User: The target is a DUF86 domain-containing protein from Chromobacterium.

Target sequence: MPTPAERCQHMLDALQSVLQYTQGANLASYLANGMLQDSCCYQFVILGEAAKDLARLAAPQISQYAPGLVQQLSHANKLRCKLVHDYHQLDQRMIWNTIRGDAPALLQDLAQLRPYL

Starting nanobody, numbered sequentially: QVQLVESGGGLVQVGGSLRLSCVVSGSVSINYAFGWYRQAPGKRREMVADIEGSGATFYAGSVKGRFTISRDNAKKTSYLQMNNVKPEDTGVYYCRLFSWDDYWGQGTQVTVSS

This is the structural model for those sequences.
């Protein structure tokens, strides 16, 4: 069973990957690139699985040092559930905006939590 | 919970202008994106414009140069300025918010008359 610190690092790595993969892209180029879409979706599956475990394993530290993470971890797990169970209804515009909007903020909040795990 | 409320729809003459607003209420990440979509009767809902948290914008070809999307983060609001409207712009306009999930407003009717 990975430690809370290891699960946090899995999330950081996944977020860094989607930001790196989409460097230099825009919405139009992202929507035209199925390999890029698949690669980013895979990273969100990793992210959501790790988010579920981190939320459970590090609840005290999250409550004390990064209480805003509770909702973000829940969102990441919910997105994973959509990717695994409802991928045929997945809207890549939503994935793109999550990468460009939400991912950087989550990365910052996880980096802030990391020293306390 | 997150709610999106569109306003500003109505009747507008061909060549005229109309400004739509979408107000977000509830707890959302500050880094969300807005989208505007429209649906004419019997047609698929189609993208009109998107604006990212950074301010980057994207437009459907059919509206580029005529419509402008903007946002006011302090008011949690997106605007769609519709200029030089055409009959094909008639439809229900929906606001969409992207933030880990997507959220939709109930829509506001725009009718372009000659």
């Amino acid at each position: 069973m990975p430690t809370p610190a290891e699960r946090c690092q899995h999330m950081l790595d996944a977020l860094q990957s989607v930001l790196q993969y989409t460097q230099g892209a825009n919405l139009a180029s992202y929507l035209a690139n199925g390999m890029l879409q698949d690669s980013c979706c895979y990273q969100f599956v990793i992210l959501g699985e790790a988010a579920k475990d981190l939320a459970r394993l590090a609840a005290p530290q999250i409550s004390q040092y990064a209480p805003g993470l509770v909702q973000q971890l829940s969102h990441a797990n919910k997105l994973r559930c959509k990717l695994v169970h409802d991928y045929h209804q997945l809207d890549q515009r939503m994935i793109w905006n999550t990468i460009r909007g939400d991912a950087p903020a989550l990365l910052q909040d996880l980096a802030q939590l990391r020293p306390y795990l | 919970q997150v709610q999106l409320v569109e306003s500003g729809g109505g009747l507008v003459q061909v060549g005229g202008s109309l400004r739509l607003s979408c107000v977000v209420s509830g707890s959302v990440s500050i880094n969300y994106a807005f989208g505007w979509y429209r649906q004419a009767p019997g047609k698929r809902r189609e993208m009109v414009a998107d604006i990212e948290g950074s301010g980057a914008t994207f437009y459907a070809g059919s509206v580029k140069g005529r419509f402008t999307i903007s946002r006011d983060n302090a008011k949690k609001t997106s605007y769609l300025q519709m200029n030089n409207v055409k009959p094909e712009d008639t439809g229900v306009y929906y606001c969409r918010l992207f933030s880990w999930d997507d959220y939709w407003g109930q829509g506001t009717q725009v009718t372009v008359s000659s």

All structures and binding outcomes here are computed, not measured.

What happens with binder phenylalanine 98 to tyrosine? This CDR3 residue rests against target Arg93, Met94 and Asn97.

Reply: Predicted affinity decreases, so the starting design remains the reference. Tyr98 keeps target Arg93 and Asn97 but loses Met94, and binder Trp100 loses a backbone hydrogen bond to target Thr98. The added hydroxyl may nudge the loop out of position.

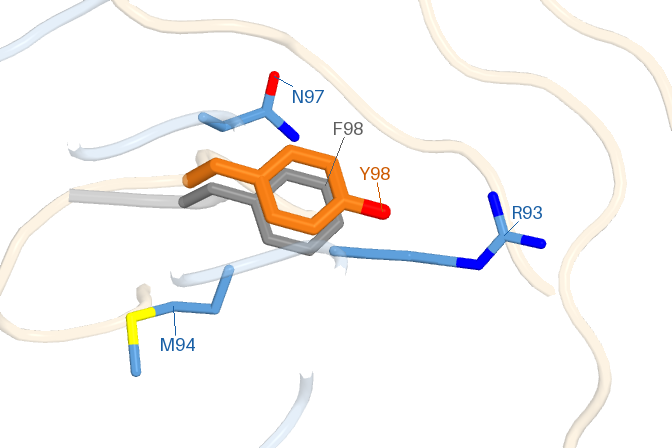
Phenylalanine 98 to tyrosine near target Arg93, Met94 and Asn97, with the old side chain gray, the new one orange and target residues blue. Each close-up shows one of several predicted models, with close polar atoms joined by dashes; the description keeps to bonds found in a majority of the models.

User: And that edit together with serine 29 to threonine? In CDR1, Ser29 hydrogen-bonds to target Asp102.

Reply: The pair is also a poorer predicted binder. Tyr98 keeps the phenylalanine's contacts this time, but Thr29 only grazes target Asp102, and binder Asp101 loses its salt bridge to target Lys82. Threonine evidently does not rescue the tyrosine.

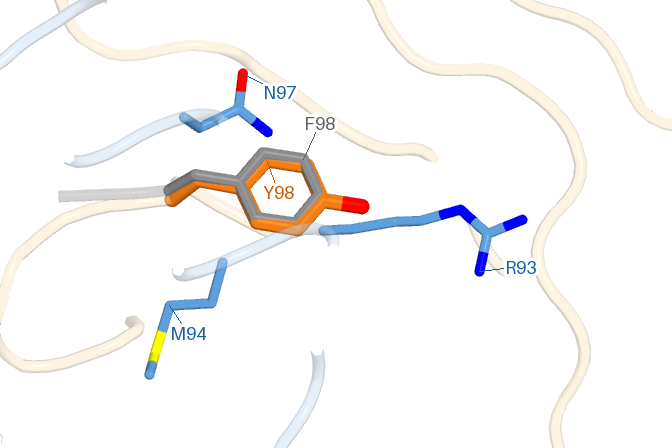
Phenylalanine 98 to tyrosine beside target Arg93, Met94 and Asn97.

User: What about tryptophan 100 to phenylalanine? This CDR3 side chain sits among target Phe44, Leu47, His75, Ala76, Leu79, Thr98, Asp102 and Leu106, and its backbone hydrogen-bonds to Thr98 and Asp102.

Reply: The edit is predicted to destabilize the complex. Phe100 reaches the same residues, but the backbone bond to target Thr98 and the salt bridge to target Lys82 disappear. The smaller ring probably fills this largely hydrophobic pocket less well.

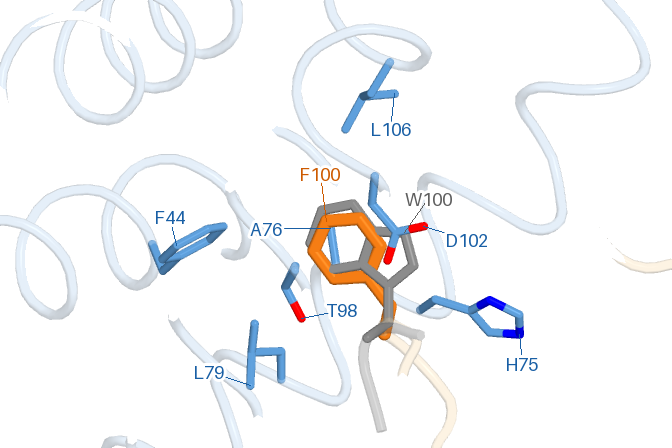
Tryptophan 100 to phenylalanine among target Phe44, His75, Ala76, Leu79 and Leu106.

User: How does phenylalanine 98 to glutamine fare, in the spot against target Arg93, Met94 and Asn97?

Reply: Predicted affinity is about the same, and the reference stands. Gln98 gives up target Arg93, stays against Met94 and hydrogen-bonds to Asn97. The polar contact may offset the lost ring.

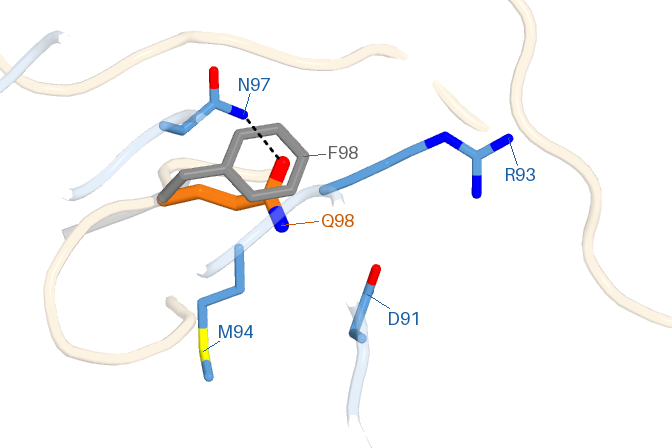
Phenylalanine 98 to glutamine near target Arg93, Met94 and Asn97.

User: What about serine 99 to glutamine? This CDR3 serine only brushes target Asp102.

Reply: Predicted affinity increases, and this variant becomes the reference. Gln99 itself makes hardly any contact. Elsewhere, binder Glu52 gains a salt bridge to target Arg100 and binder Asn31 a hydrogen bond to the target Gly101 backbone, while binder Trp100 loses target Phe44 and its bond to Thr98. The benefit seems indirect, perhaps from a change in how the loops sit.

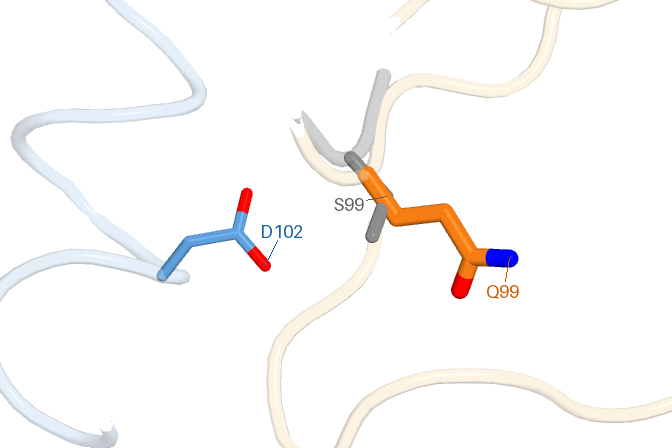
Serine 99 to glutamine beside target Asp102.

User: And phenylalanine 58 to aspartate? This CDR2 ring leans on target Asn26 and Leu27.

Reply: It is a poorer predicted binder than the reference. Asp58 keeps target Leu27, loses Asn26 and forms a salt bridge to Arg93. In this pose, the charge pair apparently does not make up for the ring's packing.

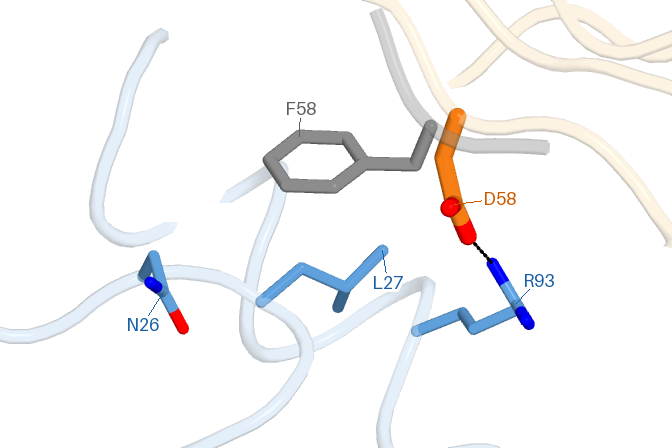
Phenylalanine 58 to aspartate near target Asn26, Leu27 and Arg93.

User: Suppose glutamate 52 to isoleucine comes with arginine 96 to lysine. In CDR2, Glu52 hydrogen-bonds to target Trp96 and pairs with target Arg100. In CDR3, Arg96 forms a salt bridge to target Asp91.

Reply: Predicted affinity decreases sharply, and no reliable binding arrangement emerges. Isoleucine cannot make glutamate's polar bonds, and lysine is shorter than arginine, with fewer ways to hydrogen-bond. Either edit, or both, could be responsible.

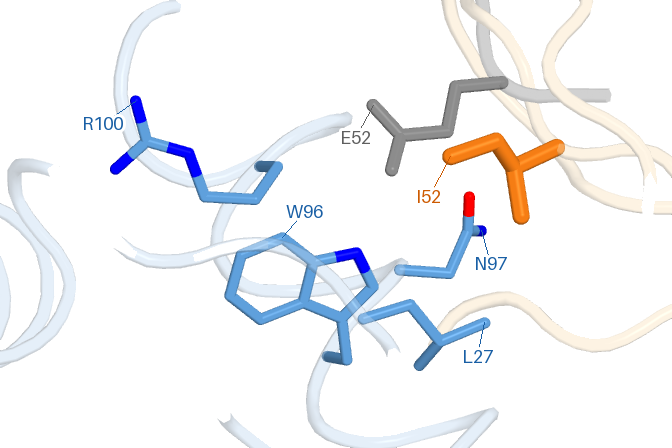
Glutamate 52 to isoleucine near target Trp96, Asn97 and Arg100.

User: What about serine 29 to threonine with aspartate 102 to serine? Ser29 hydrogen-bonds to target Asp102, while the binder's own Asp102, in CDR3, lies near the like charge of target Asp91.

Reply: Together they are predicted to stabilize the complex, and both enter the reference. Thr29 preserves the hydrogen bond, and Ser102 lightly touches target Met94. Relief of charge repulsion is a plausible reason, though neither edit is tested alone.

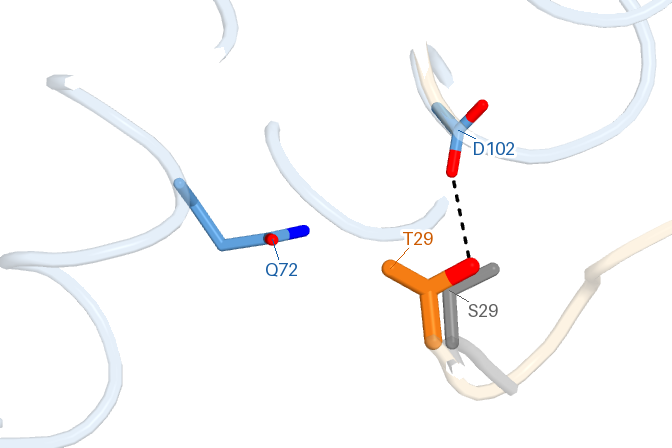
Serine 29 to threonine near target Gln72 and Asp102.

User: How does phenylalanine 58 to aspartate do on this reference, where the ring lies against target Leu27 and Ala28?

Reply: Predicted affinity is essentially unchanged, and the edit is not kept. Asp58 scarcely reaches target Leu27, but binder Tyr37 gains a hydrogen bond, and binder Asp50 a salt bridge, to target Arg93. These may compensate for the ring, so its value seems to depend on context.

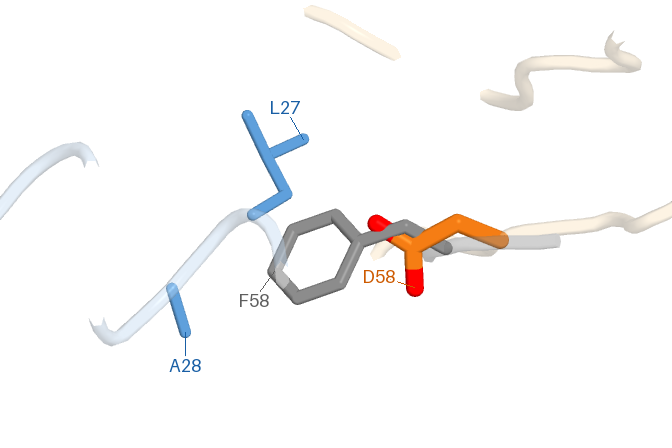
Phenylalanine 58 to aspartate beside target Leu27 and Ala28.

User: And asparagine 31 to proline with phenylalanine 98 to valine? Asn31, in CDR1, touches target Gly101 and hydrogen-bonds to its backbone. Phe98 contacts target Arg93, Met94 and Asn97.

Reply: This is an equally good predicted binder, and the reference stays. Pro31 trades the hydrogen bond for packing across target Gly101 and Ala105, and Val98 keeps target Met94 and Asn97. Binder Asp50 gains a hydrogen bond to target Asn97, while binder Thr29 loses its own to target Asp102. Gains and losses may cancel.

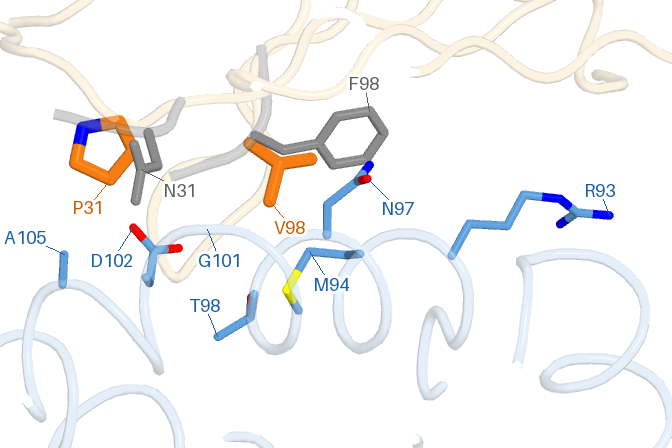
Asparagine 31 to proline and phenylalanine 98 to valine near target Met94, Asn97, Gly101 and Ala105.

User: What about phenylalanine 98 to threonine alone, at that same Arg93, Met94 and Asn97 patch of the target?

Reply: Predicted affinity decreases. Thr98 retains target Met94 and Asn97, but binder Glu52 loses its salt bridge and binder Trp100 its backbone bond to target Asp102. Since glutamine is tolerated here, polarity alone is an unlikely cause, and those distant losses may matter more.

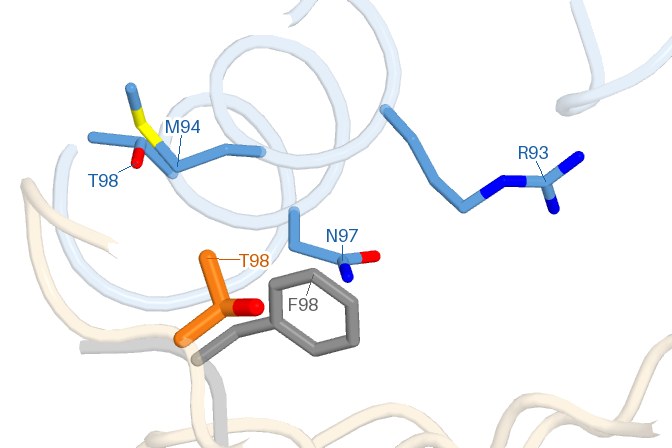
Phenylalanine 98 to threonine near target Arg93, Met94 and Asn97.

User: And arginine 96 to tyrosine, at the salt bridge with target Asp91?

Reply: That is predicted to destabilize the complex substantially. Tyr96 only skims target Arg93, and binder Glu52 also loses hold of target Arg100. A neutral ring cannot balance the aspartate's charge, which suggests this salt bridge is an anchor.

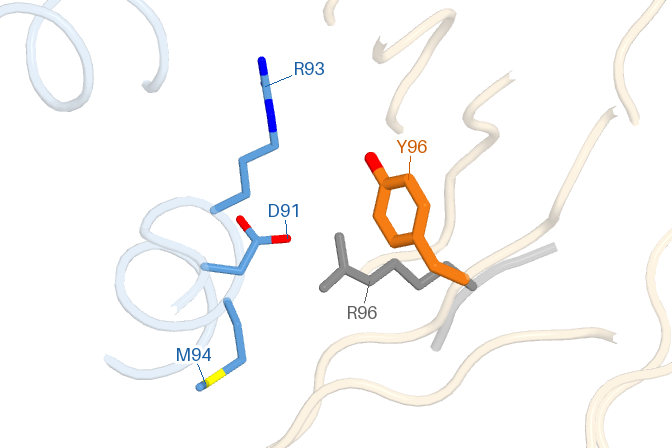
Arginine 96 to tyrosine near target Asp91, Arg93 and Met94.

User: How about asparagine 31 to glutamine? Asn31 has that hydrogen bond to the target Gly101 backbone.

Reply: The variant is a poorer predicted binder. Gln31 still touches target Gly101 but no longer bonds to it. The extra methylene probably carries the amide out of position, without the added packing that proline finds.

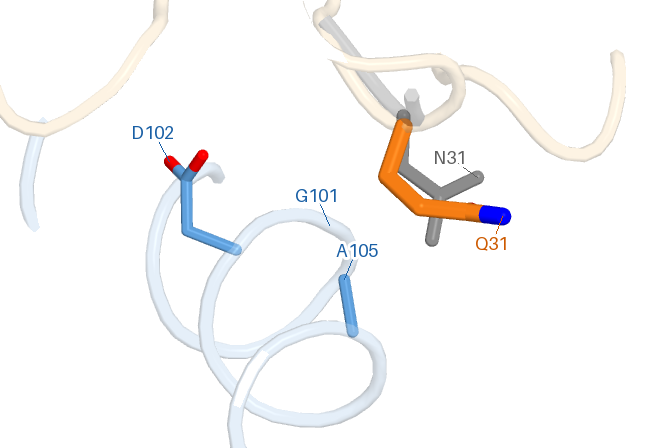
Asparagine 31 to glutamine near target Gly101, Asp102 and Ala105.

User: What about glutamine 99 to lysine with tryptophan 100 to asparagine? Gln99 grazes target Asp102, and Trp100 occupies the pocket lined by target Leu47, His75, Ala76, Leu79 and Leu106.

Reply: Predicted affinity decreases greatly, and the binder has no dependable placement. A small polar residue would leave the pocket mostly empty, although the lysine may contribute too.

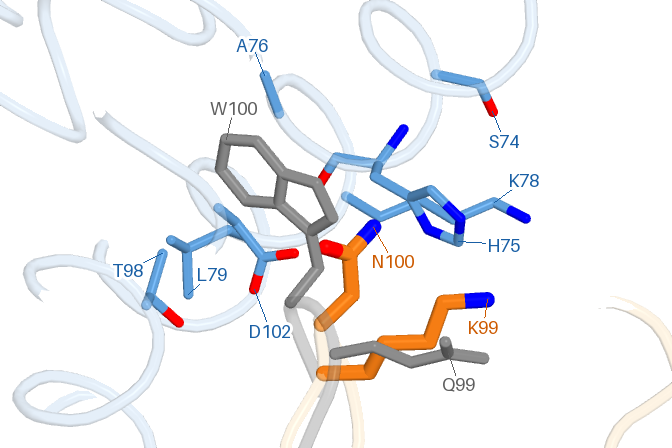
Glutamine 99 to lysine and tryptophan 100 to asparagine, overlaid on the reference pose near target His75, Leu79, Thr98 and Asp102.

User: And tryptophan 100 to glutamine by itself, in the same pocket?

Reply: This too is a far poorer predicted binder, with no trustworthy pose. Replacing the tryptophan is enough on its own, probably because a flexible amide cannot match its broad nonpolar surface.

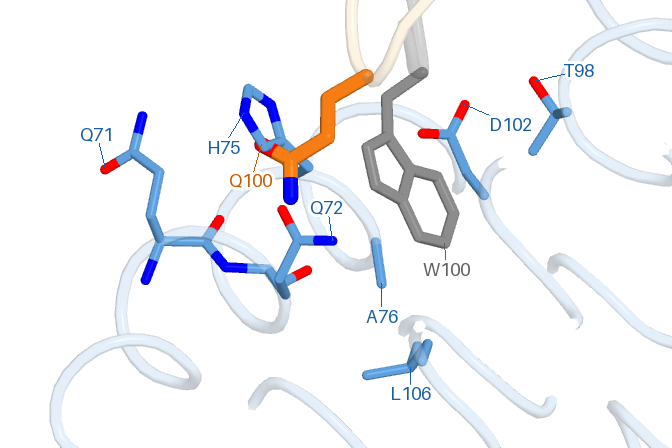
Tryptophan 100 to glutamine, overlaid on the reference pose near target His75, Ala76, Thr98 and Leu106.

User: What about glutamine 99 to serine with serine 102 to aspartate? They make only faint contact with target Asp102 and Met94, respectively.

Reply: Restoring these starting residues is predicted to destabilize the complex markedly. Ser99 hydrogen-bonds to target Asp102, but binder Asp102 again sits near target Asp91, and binder Glu52 loses its salt bridge. Residues with little direct contact can thus matter, probably through charge and loop placement.

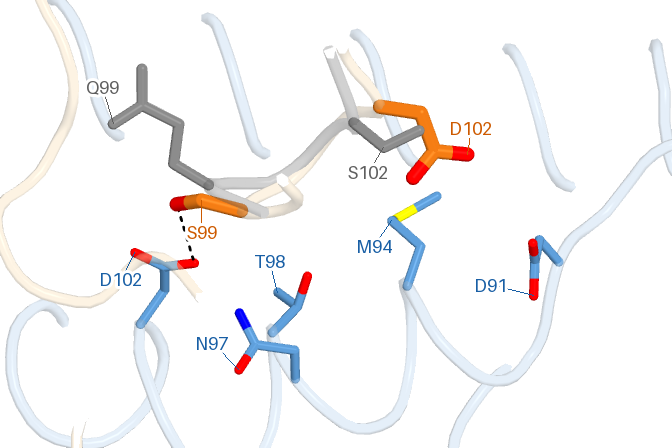
Glutamine 99 to serine and serine 102 to aspartate near target Asp91, Met94 and Asp102.

User: And tryptophan 100 to tyrosine, in the pocket bordered by target Leu47, Leu79 and Leu106?

Reply: Predicted affinity decreases by a wide margin. Tyr100 keeps target His75, Thr98 and Asp102 but loses Ala76 and those leucines, and binder Glu52's salt bridge goes too. The hydroxyl probably suits the nonpolar lining poorly, so an aromatic ring is not enough.

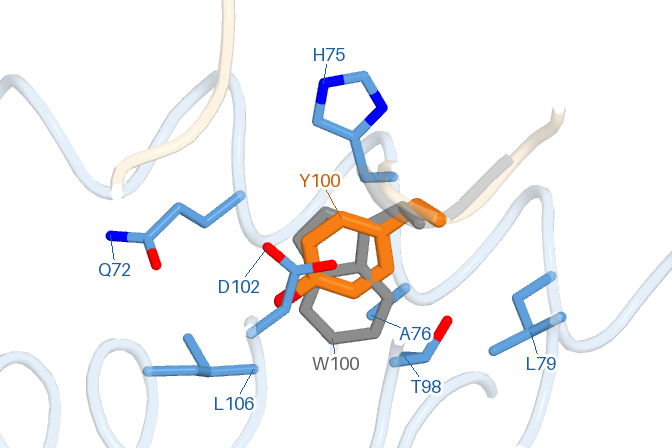
Tryptophan 100 to tyrosine near target His75, Ala76, Leu79 and Leu106.

User: What about aspartate 50 to asparagine? This CDR2 residue has only glancing contact with target Leu27 and Asn97.

Reply: It is a better predicted binder and becomes the reference. Asn50 settles against target Leu27 and hydrogen-bonds to Asn97. Binder Met47 also reaches target Leu27, while binder Phe98 loses target Arg93. A neutral amide is probably easier to bury beside a leucine than a charged carboxylate.

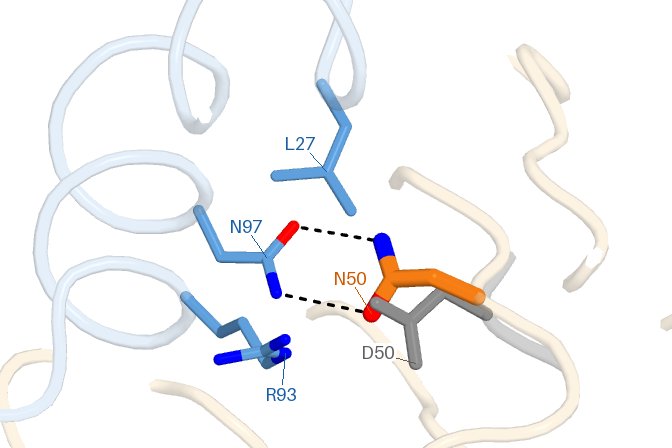
Aspartate 50 to asparagine near target Leu27, Arg93 and Asn97.

User: Which design is best overall, and what does this target want?

Reply: That variant is best, a far better predicted binder than the start, with a confidently modelled interface. It carries serine 29 to threonine, aspartate 50 to asparagine, serine 99 to glutamine and aspartate 102 to serine.

Its sequence: QVQLVESGGGLVQVGGSLRLSCVVSGSVTINYAFGWYRQAPGKRREMVANIEGSGATFYAGSVKGRFTISRDNAKKTSYLQMNNVKPEDTGVYYCRLFQWDSYWGQGTQVTVSS

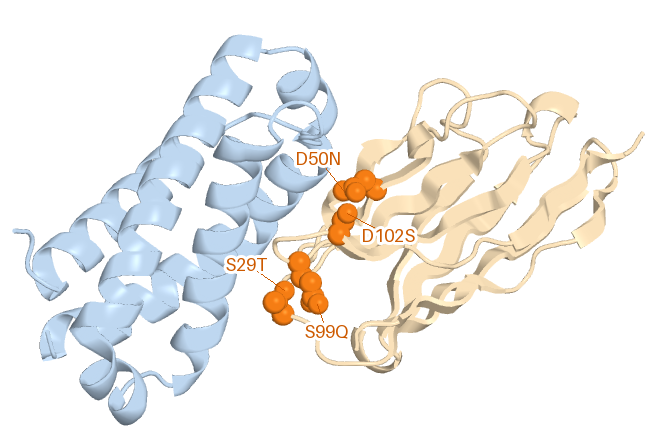
The final complex, with the target pale blue, the binder pale orange and side chains that differ from the start as orange spheres.

The predictions favor tryptophan at binder position 100, filling the pocket around target His75, Ala76, Leu79 and Leu106. Around it they favor complementary charges: binder Arg96 with target Asp91, binder Glu52 with target Arg100 and, though untested by editing, binder Asp101 with target Lys82.

They also favor asparagine at binder position 50 for target Leu27 and Asn97, asparagine over glutamine at 31 for target Gly101, glutamine at 99, and Thr29 together with a neutral Ser102. Binder positions 58 and 98 are more forgiving, though nothing tried improves on phenylalanine.

The predictions disfavor smaller or more polar residues at binder position 100, tyrosine or threonine at 98, losing the arginine at 96 and, probably, placing a negative charge near target Asp91.